Q: The target is a winged helix-turn-helix domain-containing protein from Microbacteriaceae, and the site mixes greasy helical surface with arginines and threonines. How does a 92-residue minibinder cover the one while accommodating the others?

The target: MHDAISGTSRLITLRFLLENPGSTRTQLVEGSGLTPSTARIVLRELEELGYVEADVTGDRNGRPVHYAARRDVLTDDLTAFVAWMLR

The starting binder: SNPRLDALGRKFVSNMRELVAAGEISEDMMIKIIIVMLEIFQEGQENGIPIDETQAIIKEEVMADAREEGLDEDKVAEGIQPLLDMMEELSQ

Co-folded model of the target and the binder:
Amino acid sequence: MHDAISGTSRLITLRFLLENPGSTRTQLVEGSGLTPSTARIVLRELEELGYVEADVTGDRNGRPVHYAARRDVLTDDLTAFVAWMLR
Amino acid sequence: SNPRLDALGRKFVSNMRELVAAGEISEDMMIKIIIVMLEIFQEGQENGIPIDETQAIIKEEVMADAREEGLDEDKVAEGIQPLLDMMEELSQ
């Protein structure tokens, strides 16, 4: 319980974005059943790791951000991705 | 770090890349297989499912996906074995 994000939440997010590239956080929440706070944390974590890209960087100035999974990063960094998900 | 897990991880990635290079699976199918395997593993761990039962569910789902796509099931089964071994190691 002390970990903020489960491995399942990360995988749900990646699967959703692979199937629905360009989705907003609201669309992820509505389509996946994640809470808004979990979705925000997972998207930030995946973006920081490079597994997800956003169409806007830096200050988002109130506009919705659209996300897509980076297939090229996942395939190029596969050992690291698998190790990260299994921690 | 755990040298056995490192070796299994490298073998798994090598197996997956070889299958893609040979045209046996696509890159998209490789990503799907990995995500399906990890999702079932994580759910099994969260729900206290014994690892041998979790592995059986994983194999069934991956083989069903391979069959649906017309893939060589024996090659896919061989390819994913090191990741299954990693999961067993992590569950002990």

A: Its first two helices supply most of the contact, with nonpolar side chains flanked by polar ones. All structures and effects here are computed, from models evaluated at the interface, rather than measured. Each mutant is compared with the baseline, the best design so far.

Q: Is V13T a gain-of-affinity substitution?

A: No, predicted affinity is essentially unchanged. Val13, in the binder's first helix, rests against target Leu78 and Thr79. Threonine keeps the Leu78 contact and hydrogen-bonds to Thr79, apparently an even trade. Valine stays.

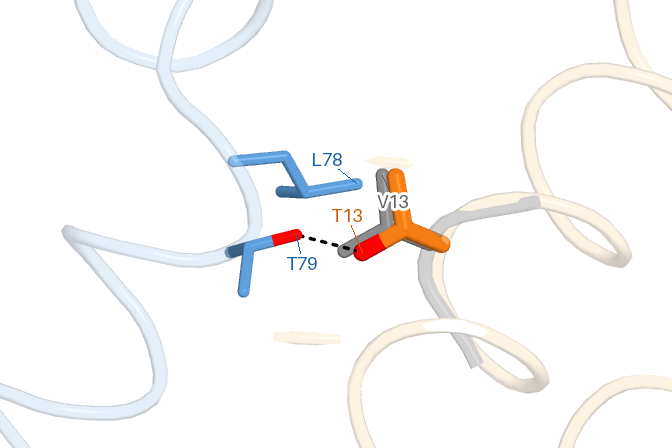
V13T beside target Leu78 and Thr79, with the old side chain gray, the new one orange and target residues blue. These views use one predicted model apiece and draw its polar contacts as dashes; the text goes by what most predictions agree on, which may be fewer bonds.

Q: Assume D28K is introduced. Is binding predicted to drop?

A: No, it's predicted to stay level. Asp28, in the binder's second helix, forms a salt bridge with target Arg71. Lysine only grazes that arginine, and binder Ile31 loses contact with it too. The salt bridge seems dispensable, but with nothing gained the baseline stands.

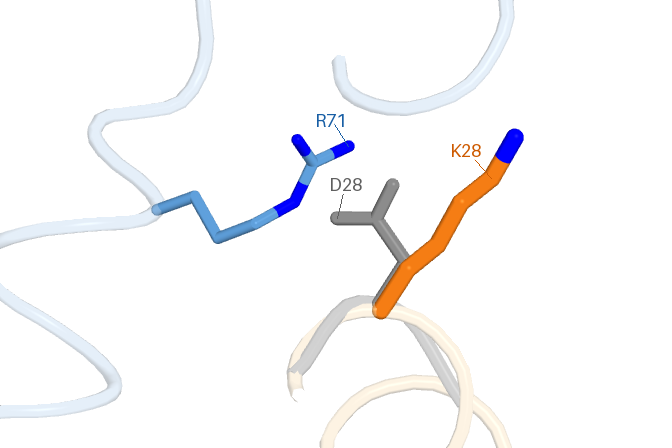
D28K shown with target Arg71.

Q: Does the I35L mutant bind more tightly than the baseline?

A: No, about as tightly in the model. This second-helix side chain exchanges contact with target Leu11 for Arg15 and Phe81, perhaps one patch for an equivalent one. Isoleucine is retained.

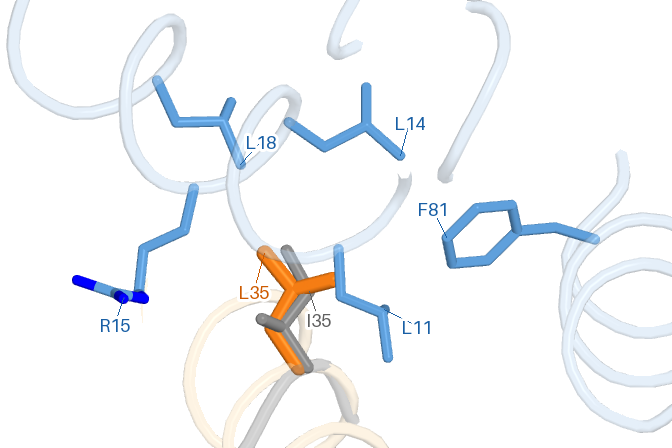
I35L among target Leu11, Leu14, Arg15, Leu18 and Phe81.

Q: Does L83E make the binder bind better?

A: No, predicted binding stays about the same. Either side chain at this fourth-helix position only skims target Val82 and Leu86, probably too lightly for the charge to matter. It isn't adopted.

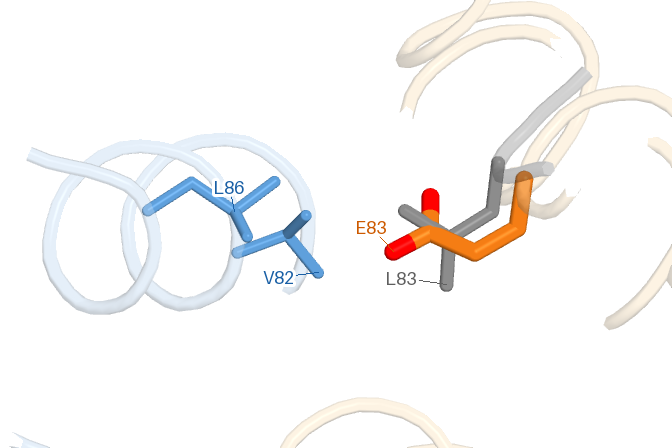
L83E with target Val82 and Leu86.

Q: Relative to the baseline, would G9L be expected to raise or lower binding?

A: Raise it, most likely by a lot. Gly9, in the binder's first helix, has no side chain and no steady target contact. Leucine reaches target Thr79, Val82 and Ala83, while binder Arg17 gains contact with target Leu78, and binder Met86 with target Leu86. Covering unused nonpolar surface plausibly explains the gain, and leucine also suits a helix better than glycine. G9L joins the baseline.

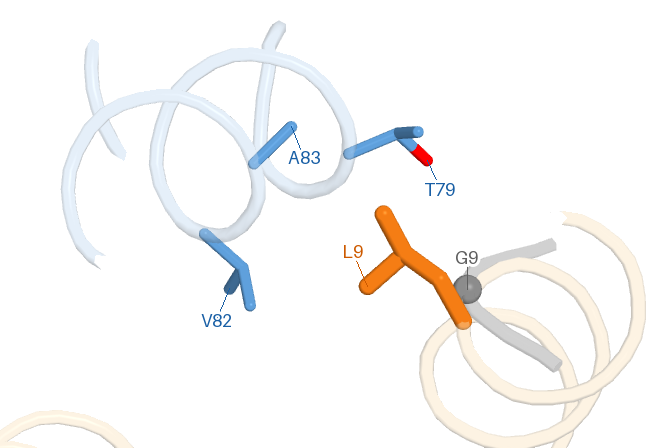
G9L alongside target Thr79, Val82 and Ala83.

Q: Is E27A a substitution that gains affinity?

A: No, it reduces predicted affinity. Binder Glu27, in the second helix, merely brushes target Thr75, and alanine makes no lasting contact. Binder Arg17 also parts from target Leu78, and binder Ile31 from Thr75, so the cost may be indirect. Glutamate stays.

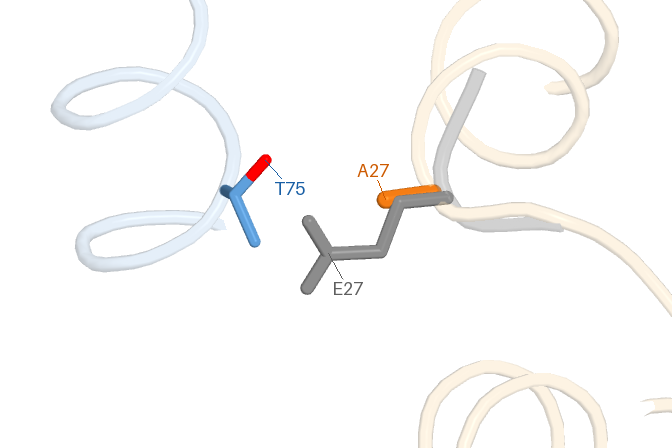
E27A near target Thr75.

Q: Suppose R4E is introduced. Is binding predicted to fall?

A: No, it's predicted to hold steady. Neither residue at this first-helix position engages the target consistently, and the charge reversal is left out.

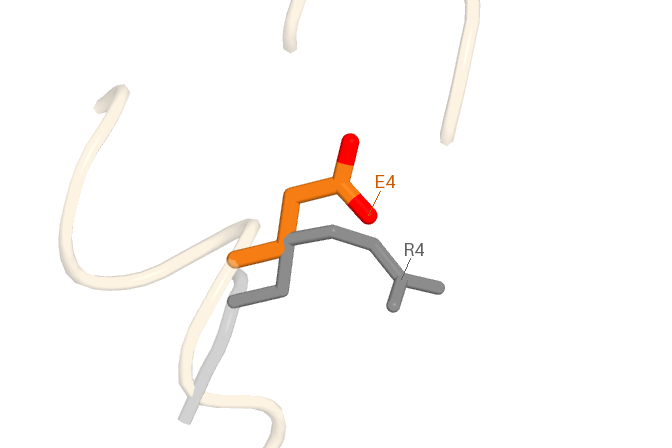
R4E, with no target residue close enough to draw.

Q: Does the V36T mutant hold the target more tightly than the baseline does?

A: Yes, more tightly, by prediction. Val36, in the binder's second helix, hardly reaches target Arg15. Threonine is similar in size but has a hydroxyl, and its new hydrogen bond to that arginine is the likely benefit. V36T is carried forward.

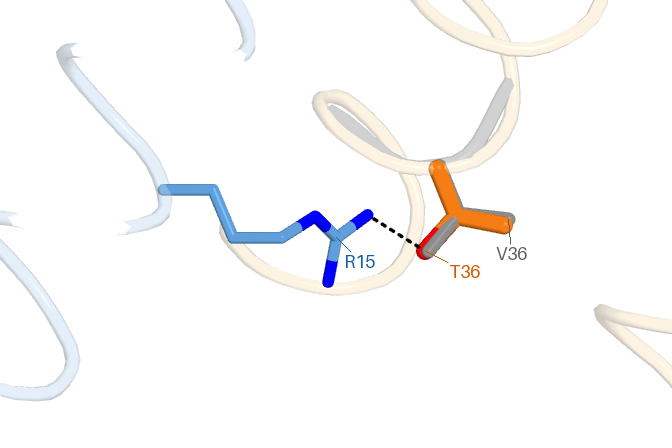
V36T next to target Arg15.

Q: Does I31L improve binding?

A: No, computed binding is about the same. Both isomers lie against target Arg71 and Thr75 from the second helix. A hydrogen bond from binder Glu46 to target Ser6 disappears at no evident cost. The baseline keeps isoleucine.

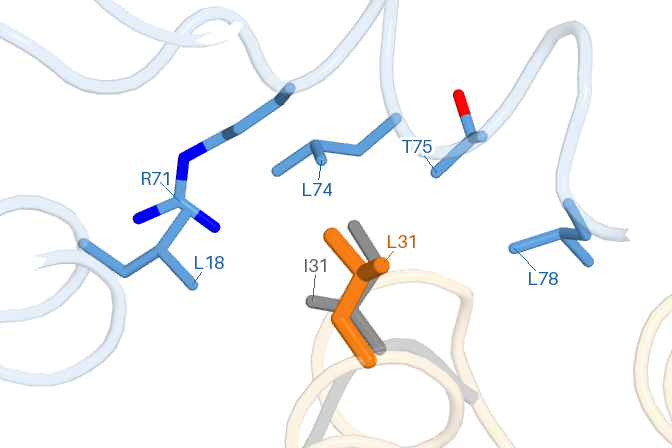
I31L amid target Leu18, Arg71, Leu74, Thr75 and Leu78.

Q: Would Q42I be expected to raise or lower binding against the baseline?

A: Raise it, most likely. Gln42, in the binder's second helix, touches target Gly7 and Leu11 and hydrogen-bonds to the backbone of Met85. Isoleucine settles against target Gly7, Thr8 and Met85. Binder Glu46 loses its hydrogen bonds to target Ser6 and Thr8, and binder Ile35 leaves target Phe81, so a nonpolar fit here appears to outweigh those losses. Q42I is kept.

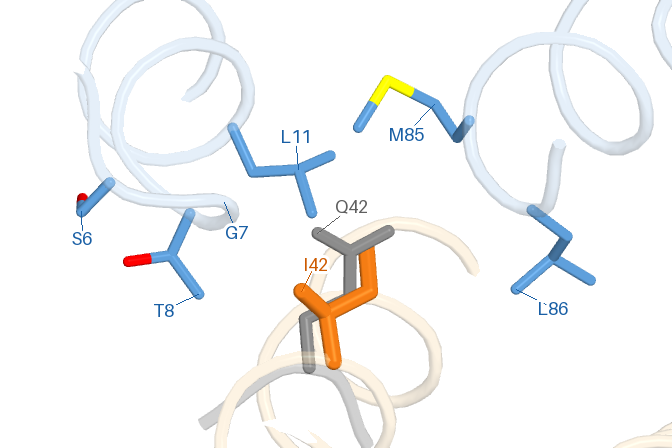
Q42I with target Ser6, Gly7, Thr8, Leu11, Met85 and Leu86.

Q: Is E27Y a gain-of-affinity substitution?

A: No, modelled affinity falls. In this baseline, binder Glu27 sits against target Thr75, as does tyrosine. However, binder Arg17 loses target Leu78 and binder Leu38 loses target Phe81, suggesting that the replacement unsettles packing elsewhere. Glutamate remains.

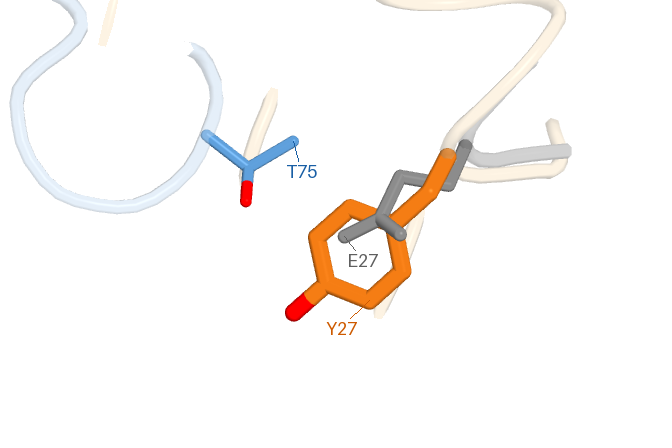
E27Y beside target Thr75.

Q: Assume L38F is made. Is binding predicted to drop?

A: Yes, it's predicted to drop sharply. Leu38, in the binder's second helix, nestles among target Leu11, Phe81, Met85 and Leu86. Phenylalanine keeps Met85 and Leu86 but trades the others for Val82. Binder Phe12 and Ile34 also pick up target Val82, yet binder Leu9, Ile34 and Phe41 lose target Ala83, Phe81 and Leu86, respectively. The ring probably fits poorly and shifts the interface, so leucine stays.

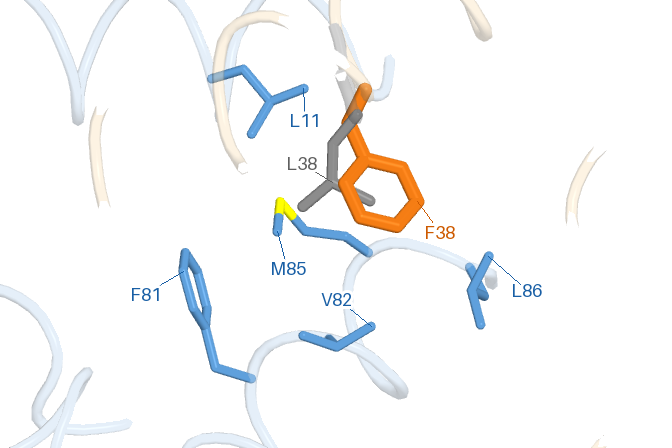
L38F among target Leu11, Phe81, Val82, Met85 and Leu86.

Q: Does the E61Y mutant bind more tightly than the baseline?

A: No, it's predicted to bind about as tightly. This third-helix position has no stable contact with the target as glutamate or tyrosine, and the baseline is unchanged.

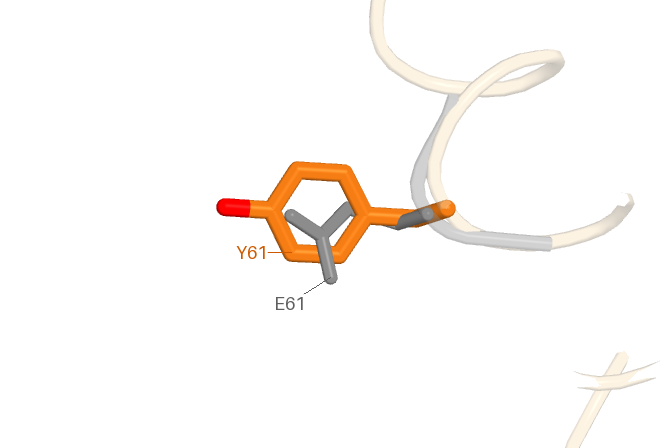
E61Y, with no target residue near enough to show.

Q: Does L38I make for better binding?

A: No, predicted binding is far worse. Like phenylalanine, isoleucine gives up target Leu11 and Phe81 for Val82. Binder Glu27, Ile34 and Ile35 also lose target Thr75, Leu78 and Arg15, respectively. Isoleucine matches leucine in size but branches nearer the backbone, so shape seems to be what matters. Leucine is retained.

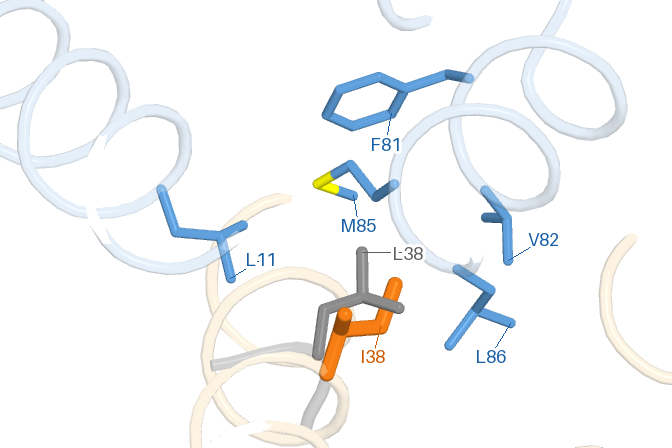
L38I with target Leu11, Phe81, Val82, Met85 and Leu86.

Q: Relative to the baseline, should I42K raise or lower binding?

A: Lower it, the prediction says. Binder Ile42's packing against target Gly7, Thr8 and Met85 gives way to lysine's hydrogen bonds with the backbone of target Met85 and Arg87. Binder Ile31 and Ile35 gain target Leu18 and Phe81, respectively, and binder Glu46 bonds to target Thr8 again. These apparently don't repay the lost packing and the cost of taking water from a charge. Isoleucine stays.

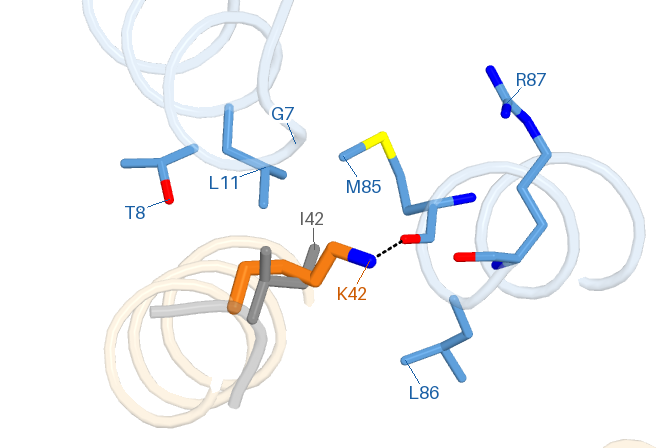
I42K alongside target Gly7, Thr8, Leu11, Met85, Leu86 and Arg87.

Q: Does D28S bring a gain in affinity?

A: No, it greatly reduces predicted affinity. The salt bridge to target Arg71 becomes a hydrogen bond, and binder Thr36 loses its bond to target Arg15. That second loss may contribute, but since lysine is tolerated here, the contacts don't fully explain so large a drop. Serine is set aside.

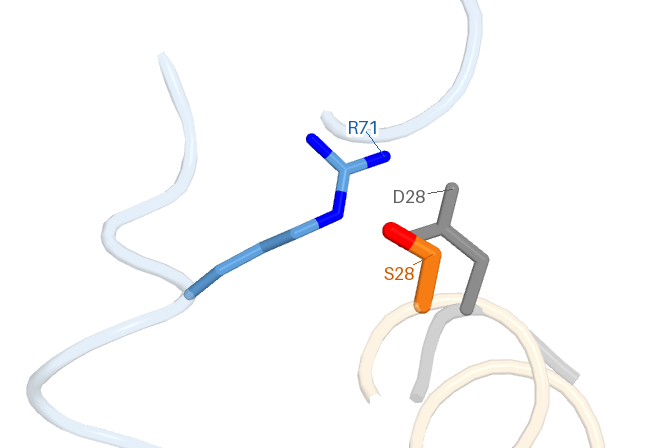
D28S next to target Arg71.

Q: Suppose D28L is introduced. Is binding predicted to drop?

A: No, it's predicted to rise. Leucine lies against target Arg71 in place of the salt bridge. Binder Ile31 shifts from target Thr75 to Leu74, and binder Arg17 loses target Leu78. Arginine has a hydrocarbon stem as well as a charge, and covering it may be worth more here than the ion pair. D28L is adopted.

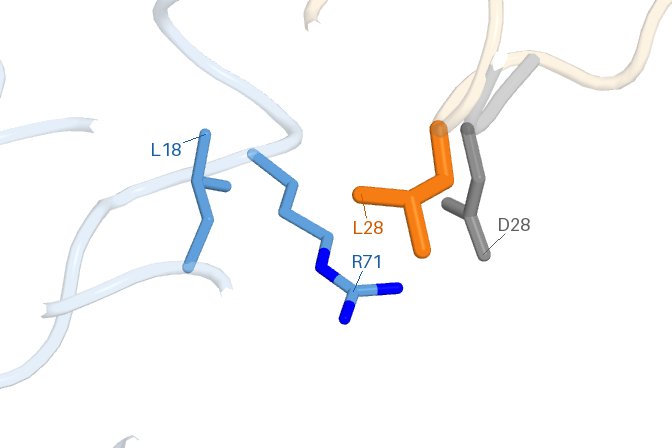
D28L with target Leu18 and Arg71.

Q: Which design comes out best overall?

A: The one carrying G9L/D28L/V36T/Q42I. It is predicted to bind far better than the start, and its interface is modelled with confidence.

Its sequence: SNPRLDALLRKFVSNMRELVAAGEISELMMIKIIITMLEIFIEGQENGIPIDETQAIIKEEVMADAREEGLDEDKVAEGIQPLLDMMEELSQ

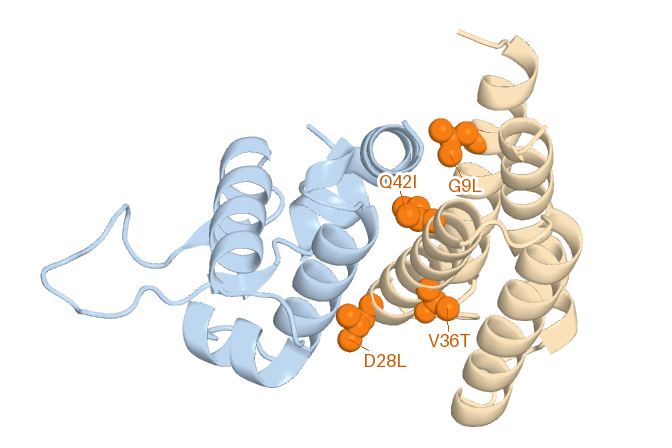
The whole final complex, with the target pale blue, the binder pale orange and the side chains of G9L/D28L/V36T/Q42I as orange spheres.

Q: So what does this target want from a binder?

A: The predictions favor broad, well-fitted nonpolar coverage. Binder Leu9 covers target Thr79, Val82 and Ala83, while binder Leu38 spans target Leu11, Phe81, Met85 and Leu86. Around them, binder Val13, Met30 and Ile34 meet target Leu78, and binder Phe41, Met86 and Leu90 meet target Leu86. Aliphatic side chains are also favored at binder position 28, against target Arg71, and 42, against target Gly7 and Thr8.

Polar groups suit target Arg15, which takes a hydrogen bond from binder Thr36 and a salt bridge from binder Glu39. On the binder, the predictions argue against phenylalanine or isoleucine at 38, lysine at 42, serine at 28, and replacing Glu27 with alanine or tyrosine.